# A helical minibinder against nitrogen regulatory protein P-II

The surface that this binder covers on nitrogen regulatory protein P-II is made of helices and adjoining loops, where aromatic side chains lie among charged residues and exposed backbone. The binder is an 82-residue miniprotein that meets it with its second and third helices and the loop between them.

Target sequence: MKLVTAVLPPHRVPDVMRALQSFGVRGVTVTEVQGYTPKRVRVEIYRGAEYRVDLSPRLRLDVLTLDFDAADLVRVIRAAGARGTGGGVVWVTPVEEVVRIRTRERGPDAV

Starting binder sequence: SKKKRKKIRKLRRQIKAIIKKLVRDIPGVNKSRLGYIRRMLKNRRNEEDIDILIHLMKKLLKYAKKLLKEEKAREKAKKKNN

Folding the sequences together gives this model.
Amino acid sequence: MKLVTAVLPPHRVPDVMRALQSFGVRGVTVTEVQGYTPKRVRVEIYRGAEYRVDLSPRLRLDVLTLDFDAADLVRVIRAAGARGTGGGVVWVTPVEEVVRIRTRERGPDAV
Amino acid sequence: SKKKRKKIRKLRRQIKAIIKKLVRDIPGVNKSRLGYIRRMLKNRRNEEDIDILIHLMKKLLKYAKKLLKEEKAREKAKKKNN
């Protein structure tokens, strides 16, 4: 089993979500995160003082998948996420065990 | 192109035939794995890149053939133990 993770600018996520749906994924976990991008530090004003903001909002997408689907998912996510500005990254993490809570299905049967 | 779309229709037809065999011939078929094949077949109609779609459908056909072979072997072993 693999976990395919993408961290993307929010404006790229609709296209990536459509690509994931077309691929046939069963579910996607979405997490709001902050990304550090040194060359894009912004200055914000709070209570009359200037602050440097080193973080930008990002969305993290997590998809559990079969081992043989992981490479194709990375390709599909990259292709959909590359249309436009903002960049992003996709990576793959091995998952030792998956159990579906409702059905107790395990591993390949849980996705 | 017409040739690539015809190839996708052939691949889809072959996968559907395997699904029918799994349902008809394997009473204890793994529902999750059958559901995976059905979900991929249904959802991959919407893939816009026809070359990616052909690639994915070829892999799905290979998976479906492997599942049919494995399920038949499991049923044969099950009958032998009864």
């Amino acid at each position: 089993m693999k976990l395919v993770t993408a961290v993307l600018p929010p404006h790229r996520v609709p296209d990536v979500m459509r690509a994931l749906q077309s691929f046939g994924v069963r579910g996607v976990t979405v997490t709001e995160v902050q990304g550090y991008t040194p060359k894009r530090v912004r200055v914000e004003i709070y209570r009359g003082a200037e602050y440097r903001v080193d973080l930008s909002p990002r969305l993290r997408l997590d998809v559990l998948t079969l081992d043989f689907d992981a490479a194709d998912l990375v390709r599909v996510i990259r292709a959909a996420g590359a249309r436009g500005t903002g960049g992003g990254v996709v990576w793959v993490t091995p998952v030792e065990e998956v159990v579906r809570i409702r059905t107790r299905e395990r591993g390949p049967d849980a996705v | 192109s017409k040739k690539k779309r015809k190839k996708i229709r052939k691949l889809r037809r072959q996968i559907k035939a395997i699904i029918k065999k799994l349902v008809r011939d394997i009473p204890g078929v793994n529902k999750s794995r059958l559901g995976y094949i059905r979900r991929m077949l249904k959802n991959r109609r919407n893939e816009e890149d026809i070359d990616i779609l052909i690639h994915l459908m070829k892999k799905l056909l290979k998976y479906a053939k492997k599942l049919l072979k494995e399920e038949k072997a499991r049923e044969k072993a099950k009958k032998k133990n009864n």

All structures and binding outcomes described here come from computation, and none has been measured. Each mutant is made from, and compared with, the best design so far, called the working design.

## The acidic side chains and the rim

The first mutant is R33E/Y36F/H55R. Binder Arg33 forms a salt bridge with target Asp109, Tyr36 rests against target Leu66 and hydrogen-bonds to Asp69, and His55 hydrogen-bonds to target Asp72. The combination is predicted to weaken binding greatly, and no reliable binding pose emerges. Each mutation alters the partner of an aspartate, so the blame cannot be apportioned here.

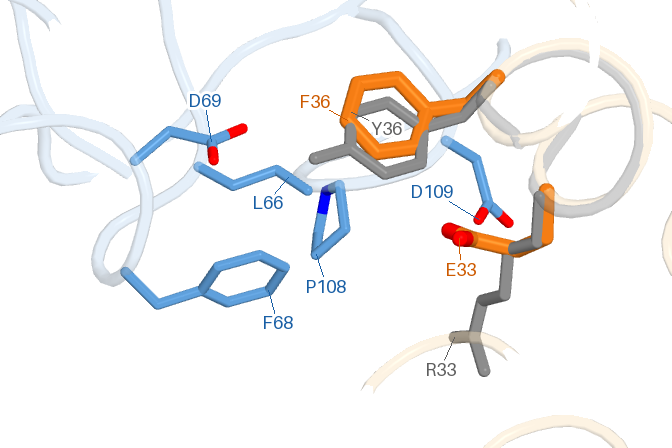
Y36F and R33E, laid onto the earlier pose near target Leu66, Asp69 and Asp109, with old side chains gray, new ones orange and target residues blue. Only one of the repeated predictions is pictured each time, with dashes for its possible hydrogen bonds; only those that persist from model to model count as bonds in the text.

N43S shortens a residue at the end of helix 2 that lies against target Gly24. It comes out ahead in the prediction and is kept. The serine only grazes target residues Gln21 to Gly24, suggesting that a smaller side chain fits more easily beside this backbone.

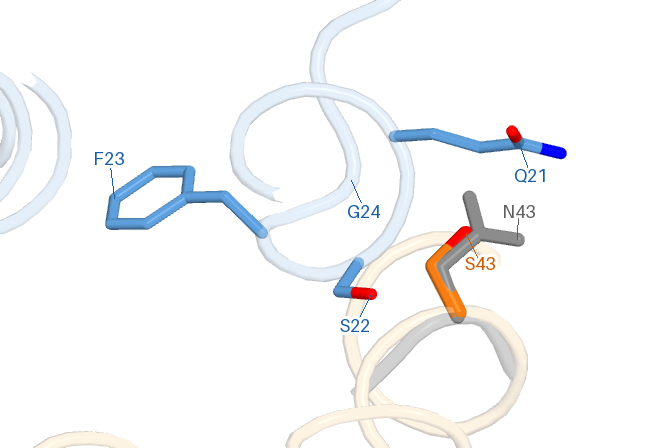
N43S beside target Gln21, Ser22, Phe23 and Gly24.

Y63Q removes a ring in helix 3 that contacts target Phe68. The change is predicted to be very harmful, leaving the binder without a dependable placement. Glutamine probably cannot replace the broad aromatic face.

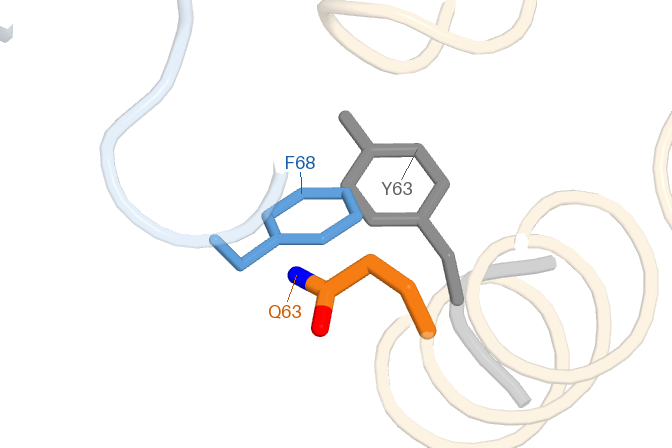
Y63Q, superimposed on the earlier pose beside target Phe68.

In S32N/S43R/H55Y, the outgoing Ser32 hydrogen-bonds to target Glu105 and the Asp109 backbone, Ser43 skims the stretch ending at target Gly24, and His55 bonds to target Asp72. This mutant comes out behind in the prediction. Those hydrogen bonds survive, and the new arginine and tyrosine lean on target Gly24 and Asp72, but the asparagine sits less snugly against Asp109. Extra bulk may be unwelcome at one or more of these sites.

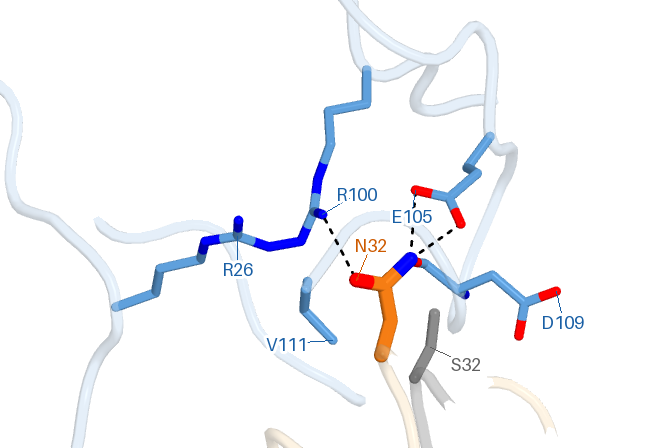
S32N among target Arg26, Arg100, Glu105, Asp109 and Val111.

R5Q/N30D/S32A changes the same hydrogen-bonding Ser32, along with binder Arg5, which has no lasting target contact, and Asn30, which brushes target Asp109. It is predicted to impair binding. Alanine loses the serine's hydrogen bonds, and binder Arg33 loses its salt bridge. These losses, perhaps with repulsion between the new aspartate and target Asp109, seem to outweigh contacts gained by binder Glu48 and Ile52 with target Arg83 and Arg75.

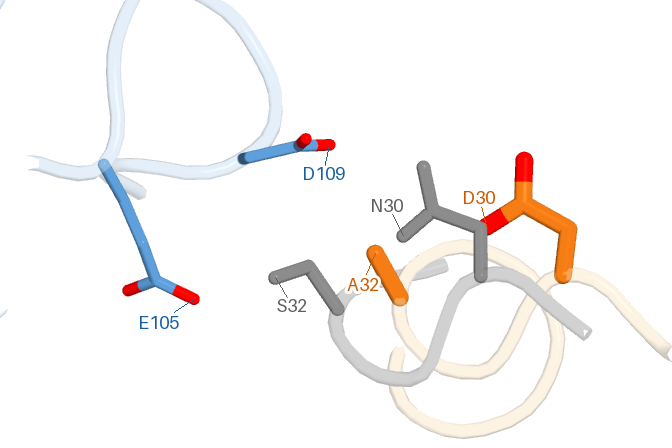
S32A and N30D near target Glu105 and Asp109.

## The patch around target Phe23 and Phe68

N46R/E47F/K59M replaces two loop residues that lightly touch target Ser22, plus a lysine that contacts target Phe68, bonds to its backbone and pairs with Asp72. The set is predicted to strengthen binding, and all three mutations enter the working design. Binder Phe47 now nestles against target Ser22, Phe23 and Val76. Binder Arg46 stays peripheral, while Met59 keeps the nonpolar contact with target Phe68 but gives up the polar ones. Among changes elsewhere, binder His55 reaches target Arg75. Covering a hydrophobic patch with a ring is a plausible source of the gain, although no mutant isolates it.

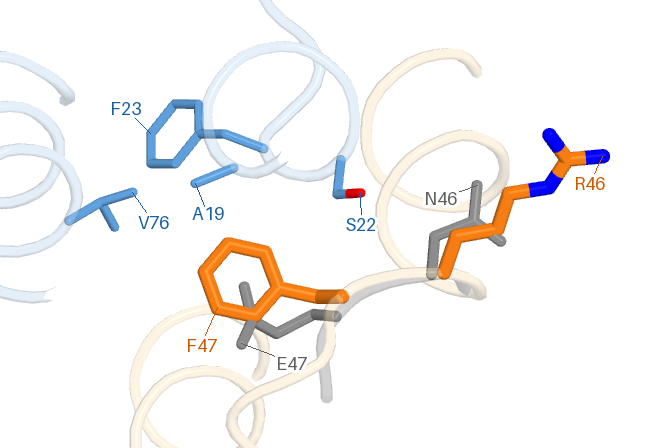
E47F and N46R with target Ala19, Ser22, Phe23 and Val76.

L56V shortens a helix 3 leucine seated against target Phe23 and Asp72. It falls far behind in the prediction, and its binding mode is uncertain. Valine may be too short to fill the space, and it also favors helices less.

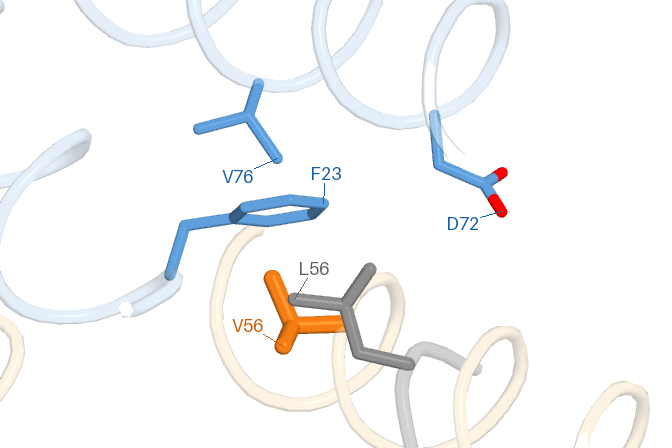
L56V near target Phe23, Asp72 and Val76.

R44D alters a loop arginine that makes a backbone-to-backbone hydrogen bond with target Ser22, lies along Phe23 and bonds to that residue's backbone. Binding is predicted to weaken sharply, with no trustworthy pose. A short, negative aspartate is probably a poor partner for backbone carbonyls and offers the ring little cover.

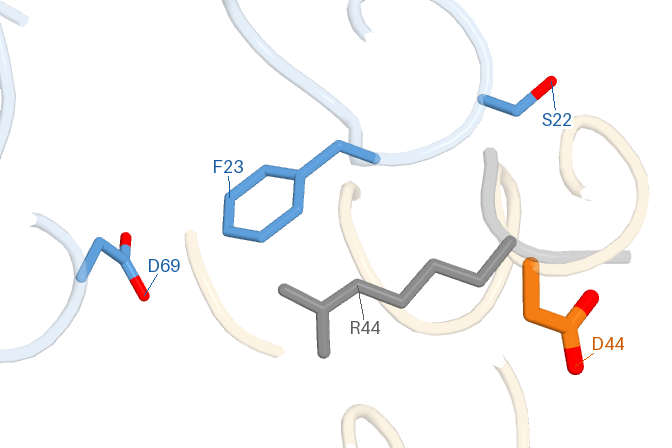
R44D, overlaid on the earlier pose with target Ser22, Phe23 and Asp69.

Y63V returns to the binder tyrosine beside target Phe68. This mutation is predicted to be severely harmful, and the binder cannot be placed with confidence. Since both a polar and a small hydrophobic replacement fare badly, the reach or flat face of the ring appears to matter.

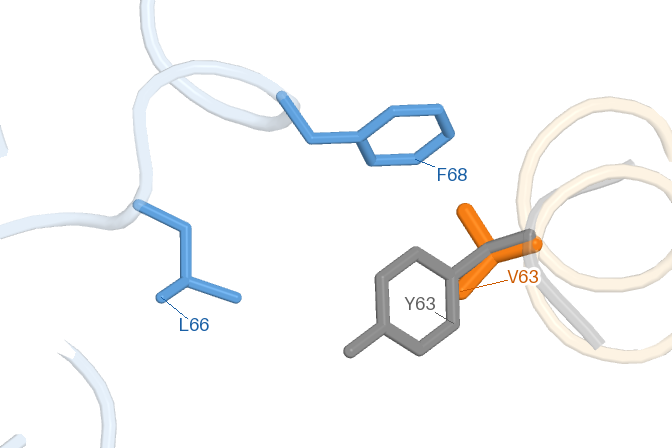
Y63V, laid onto the earlier pose near target Leu66 and Phe68.

L56F enlarges the leucine that touches target Phe23 and Asp72. It is predicted to impair binding greatly and yields no convincing complex. Taken with the valine mutant, this suggests a space fitted to leucine, where hydrophobicity alone is insufficient.

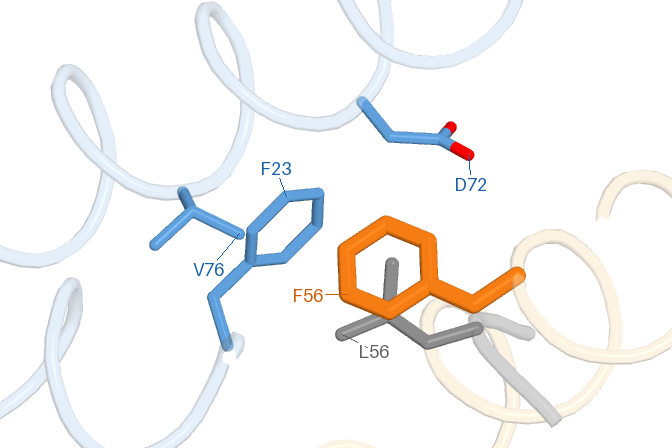
L56F with target Phe23, Asp72 and Val76.

## The binder's connecting loop and supporting helix

S43G/R44M/F47M changes the serine skirting target Gly24, the arginine bonded to the backbone of target Ser22 and Phe23, and the ring covering target Phe23 and Val76. The mutant comes out far behind in the prediction, without a well-defined pose. Added flexibility, lost side-chain hydrogen bonding and lost aromatic contact could each contribute.

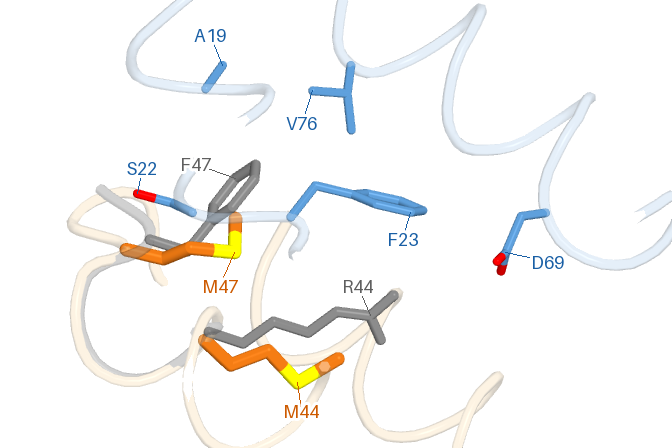
F47M and R44M, superimposed on the earlier pose by target Ser22, Phe23 and Val76.

E48K reverses the charge of a loop glutamate that, in the working design, forms a salt bridge with target Arg83. The reversal is predicted to be highly harmful, and the binder's position becomes unreliable. Lysine presumably turns an attraction into a repulsion.

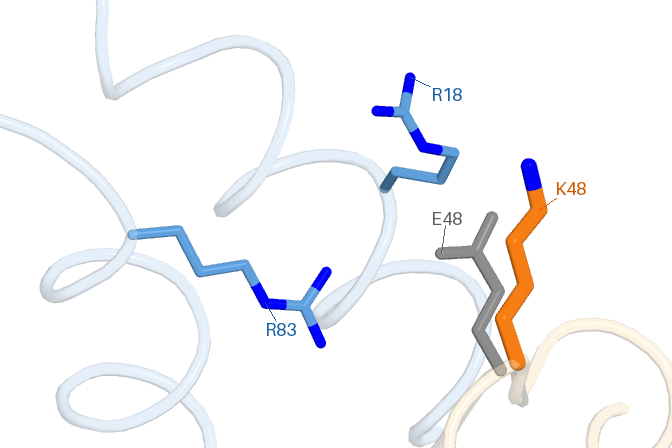
E48K, overlaid on the earlier pose near target Arg18 and Arg83.

I18V trims a helix 1 residue that makes no persistent contact with the target. It is predicted to be helpful and is carried forward. The valine likewise stays out of the interface, and binder His55 loses its hold on target Arg75, so the contacts do not explain the gain.

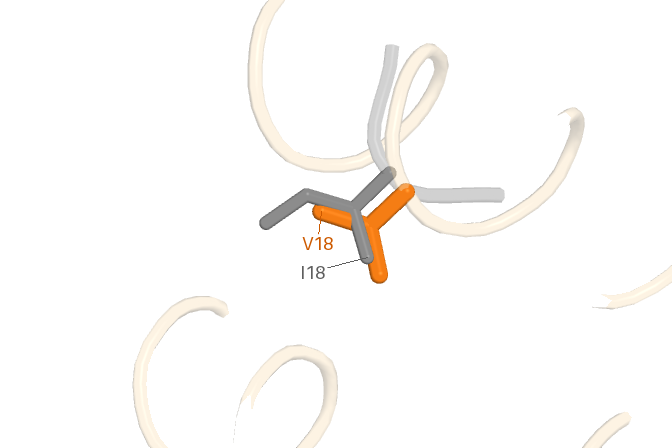
I18V in the binder, with no target residue close enough to draw.

## The face of helix 2 near target Gly24 and Asp69

M40K/F47E/M59K replaces a methionine lying against target Phe23 and Gly24, and reverts the ring over target Phe23 and Val76 and the methionine beside target Phe68. Together the mutations are predicted to weaken binding. Binder Lys40 adds a hydrogen bond to the target Gly24 backbone, and Lys59 recovers its salt bridge with target Asp72. However, binder Glu47 scarcely reaches the target, and Arg46 loses a backbone hydrogen bond to target Ser22. The polar gains apparently do not repay the lost hydrophobic cover.

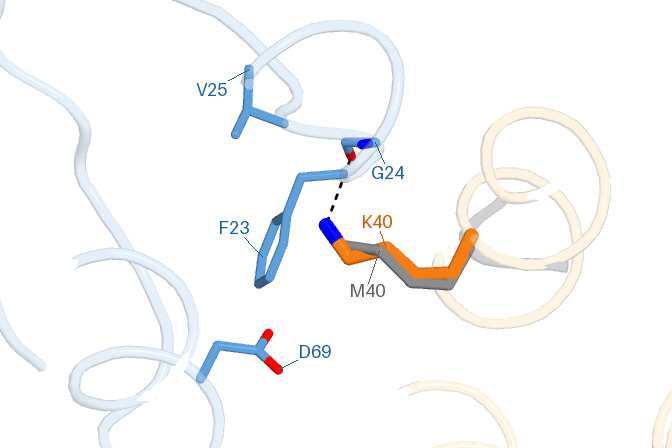
M40K beside target Phe23, Gly24, Val25 and Asp69.

Y36F removes only the hydroxyl from a tyrosine that touches target Leu66 and Asp69 and hydrogen-bonds to the latter. Binding is predicted to be greatly impaired, and no credible pose remains. That hydrogen bond is probably an anchor, and its loss may be enough to account for the first mutant's result.

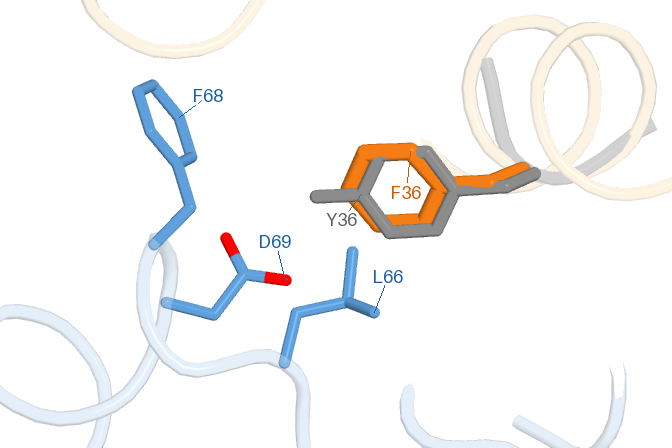
Y36F, laid onto the earlier pose with target Leu66, Phe68 and Asp69.

M40R changes just the methionine against target Phe23 and Gly24. It comes out far behind in the prediction. The arginine gains a salt bridge to target Asp69 and a hydrogen bond to the Phe23 backbone, and binder Ser43 also gains hydrogen bonds. Yet binder Arg44 loses its contacts with target Phe23, and Arg46 its bond to target Ser22. The new side chain seems to displace a more valuable arrangement of the loop.

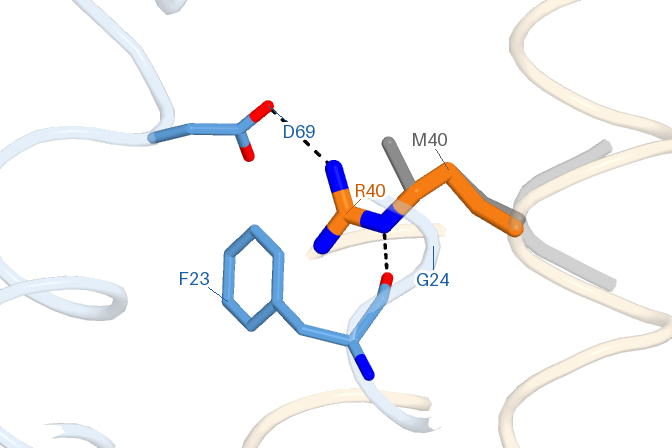
M40R near target Phe23, Gly24 and Asp69.

## The interface as a whole

The best design carries I18V/N43S/N46R/E47F/K59M and comes out far ahead of the starting binder in the prediction, with a confidently modelled interface.

Final binder sequence: SKKKRKKIRKLRRQIKAVIKKLVRDIPGVNKSRLGYIRRMLKSRRRFEDIDILIHLMKMLLKYAKKLLKEEKAREKAKKKNN

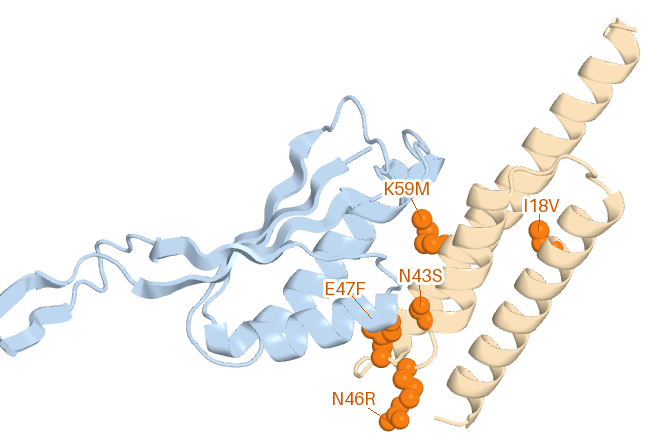
The final complex, with the target pale blue, the binder pale orange and side chains that differ from the start as orange spheres.

The predictions favor a binder that covers the target's Phe23 and Phe68 with well-fitted side chains: leucine at binder position 56, tyrosine at 63 and methionine at 40. Phenylalanine at 47 and methionine at 59 also appear suitable, though they are tested only alongside other mutations. The favored polar anchors are the binder's Tyr36 hydroxyl to target Asp69, Arg44 to the target backbone at Ser22 and Phe23, and Glu48 to target Arg83. Serine suits binder position 43, and valine suits position 18 for reasons that remain unclear. Support for retaining binder Ser32 and His55 is less direct.

The predictions disfavor resizing binder Leu56, removing the ring at 63 or the hydroxyl at 36, reversing the charge at 44 or 48, and introducing a positive side chain at 40, even when it brings new hydrogen bonds.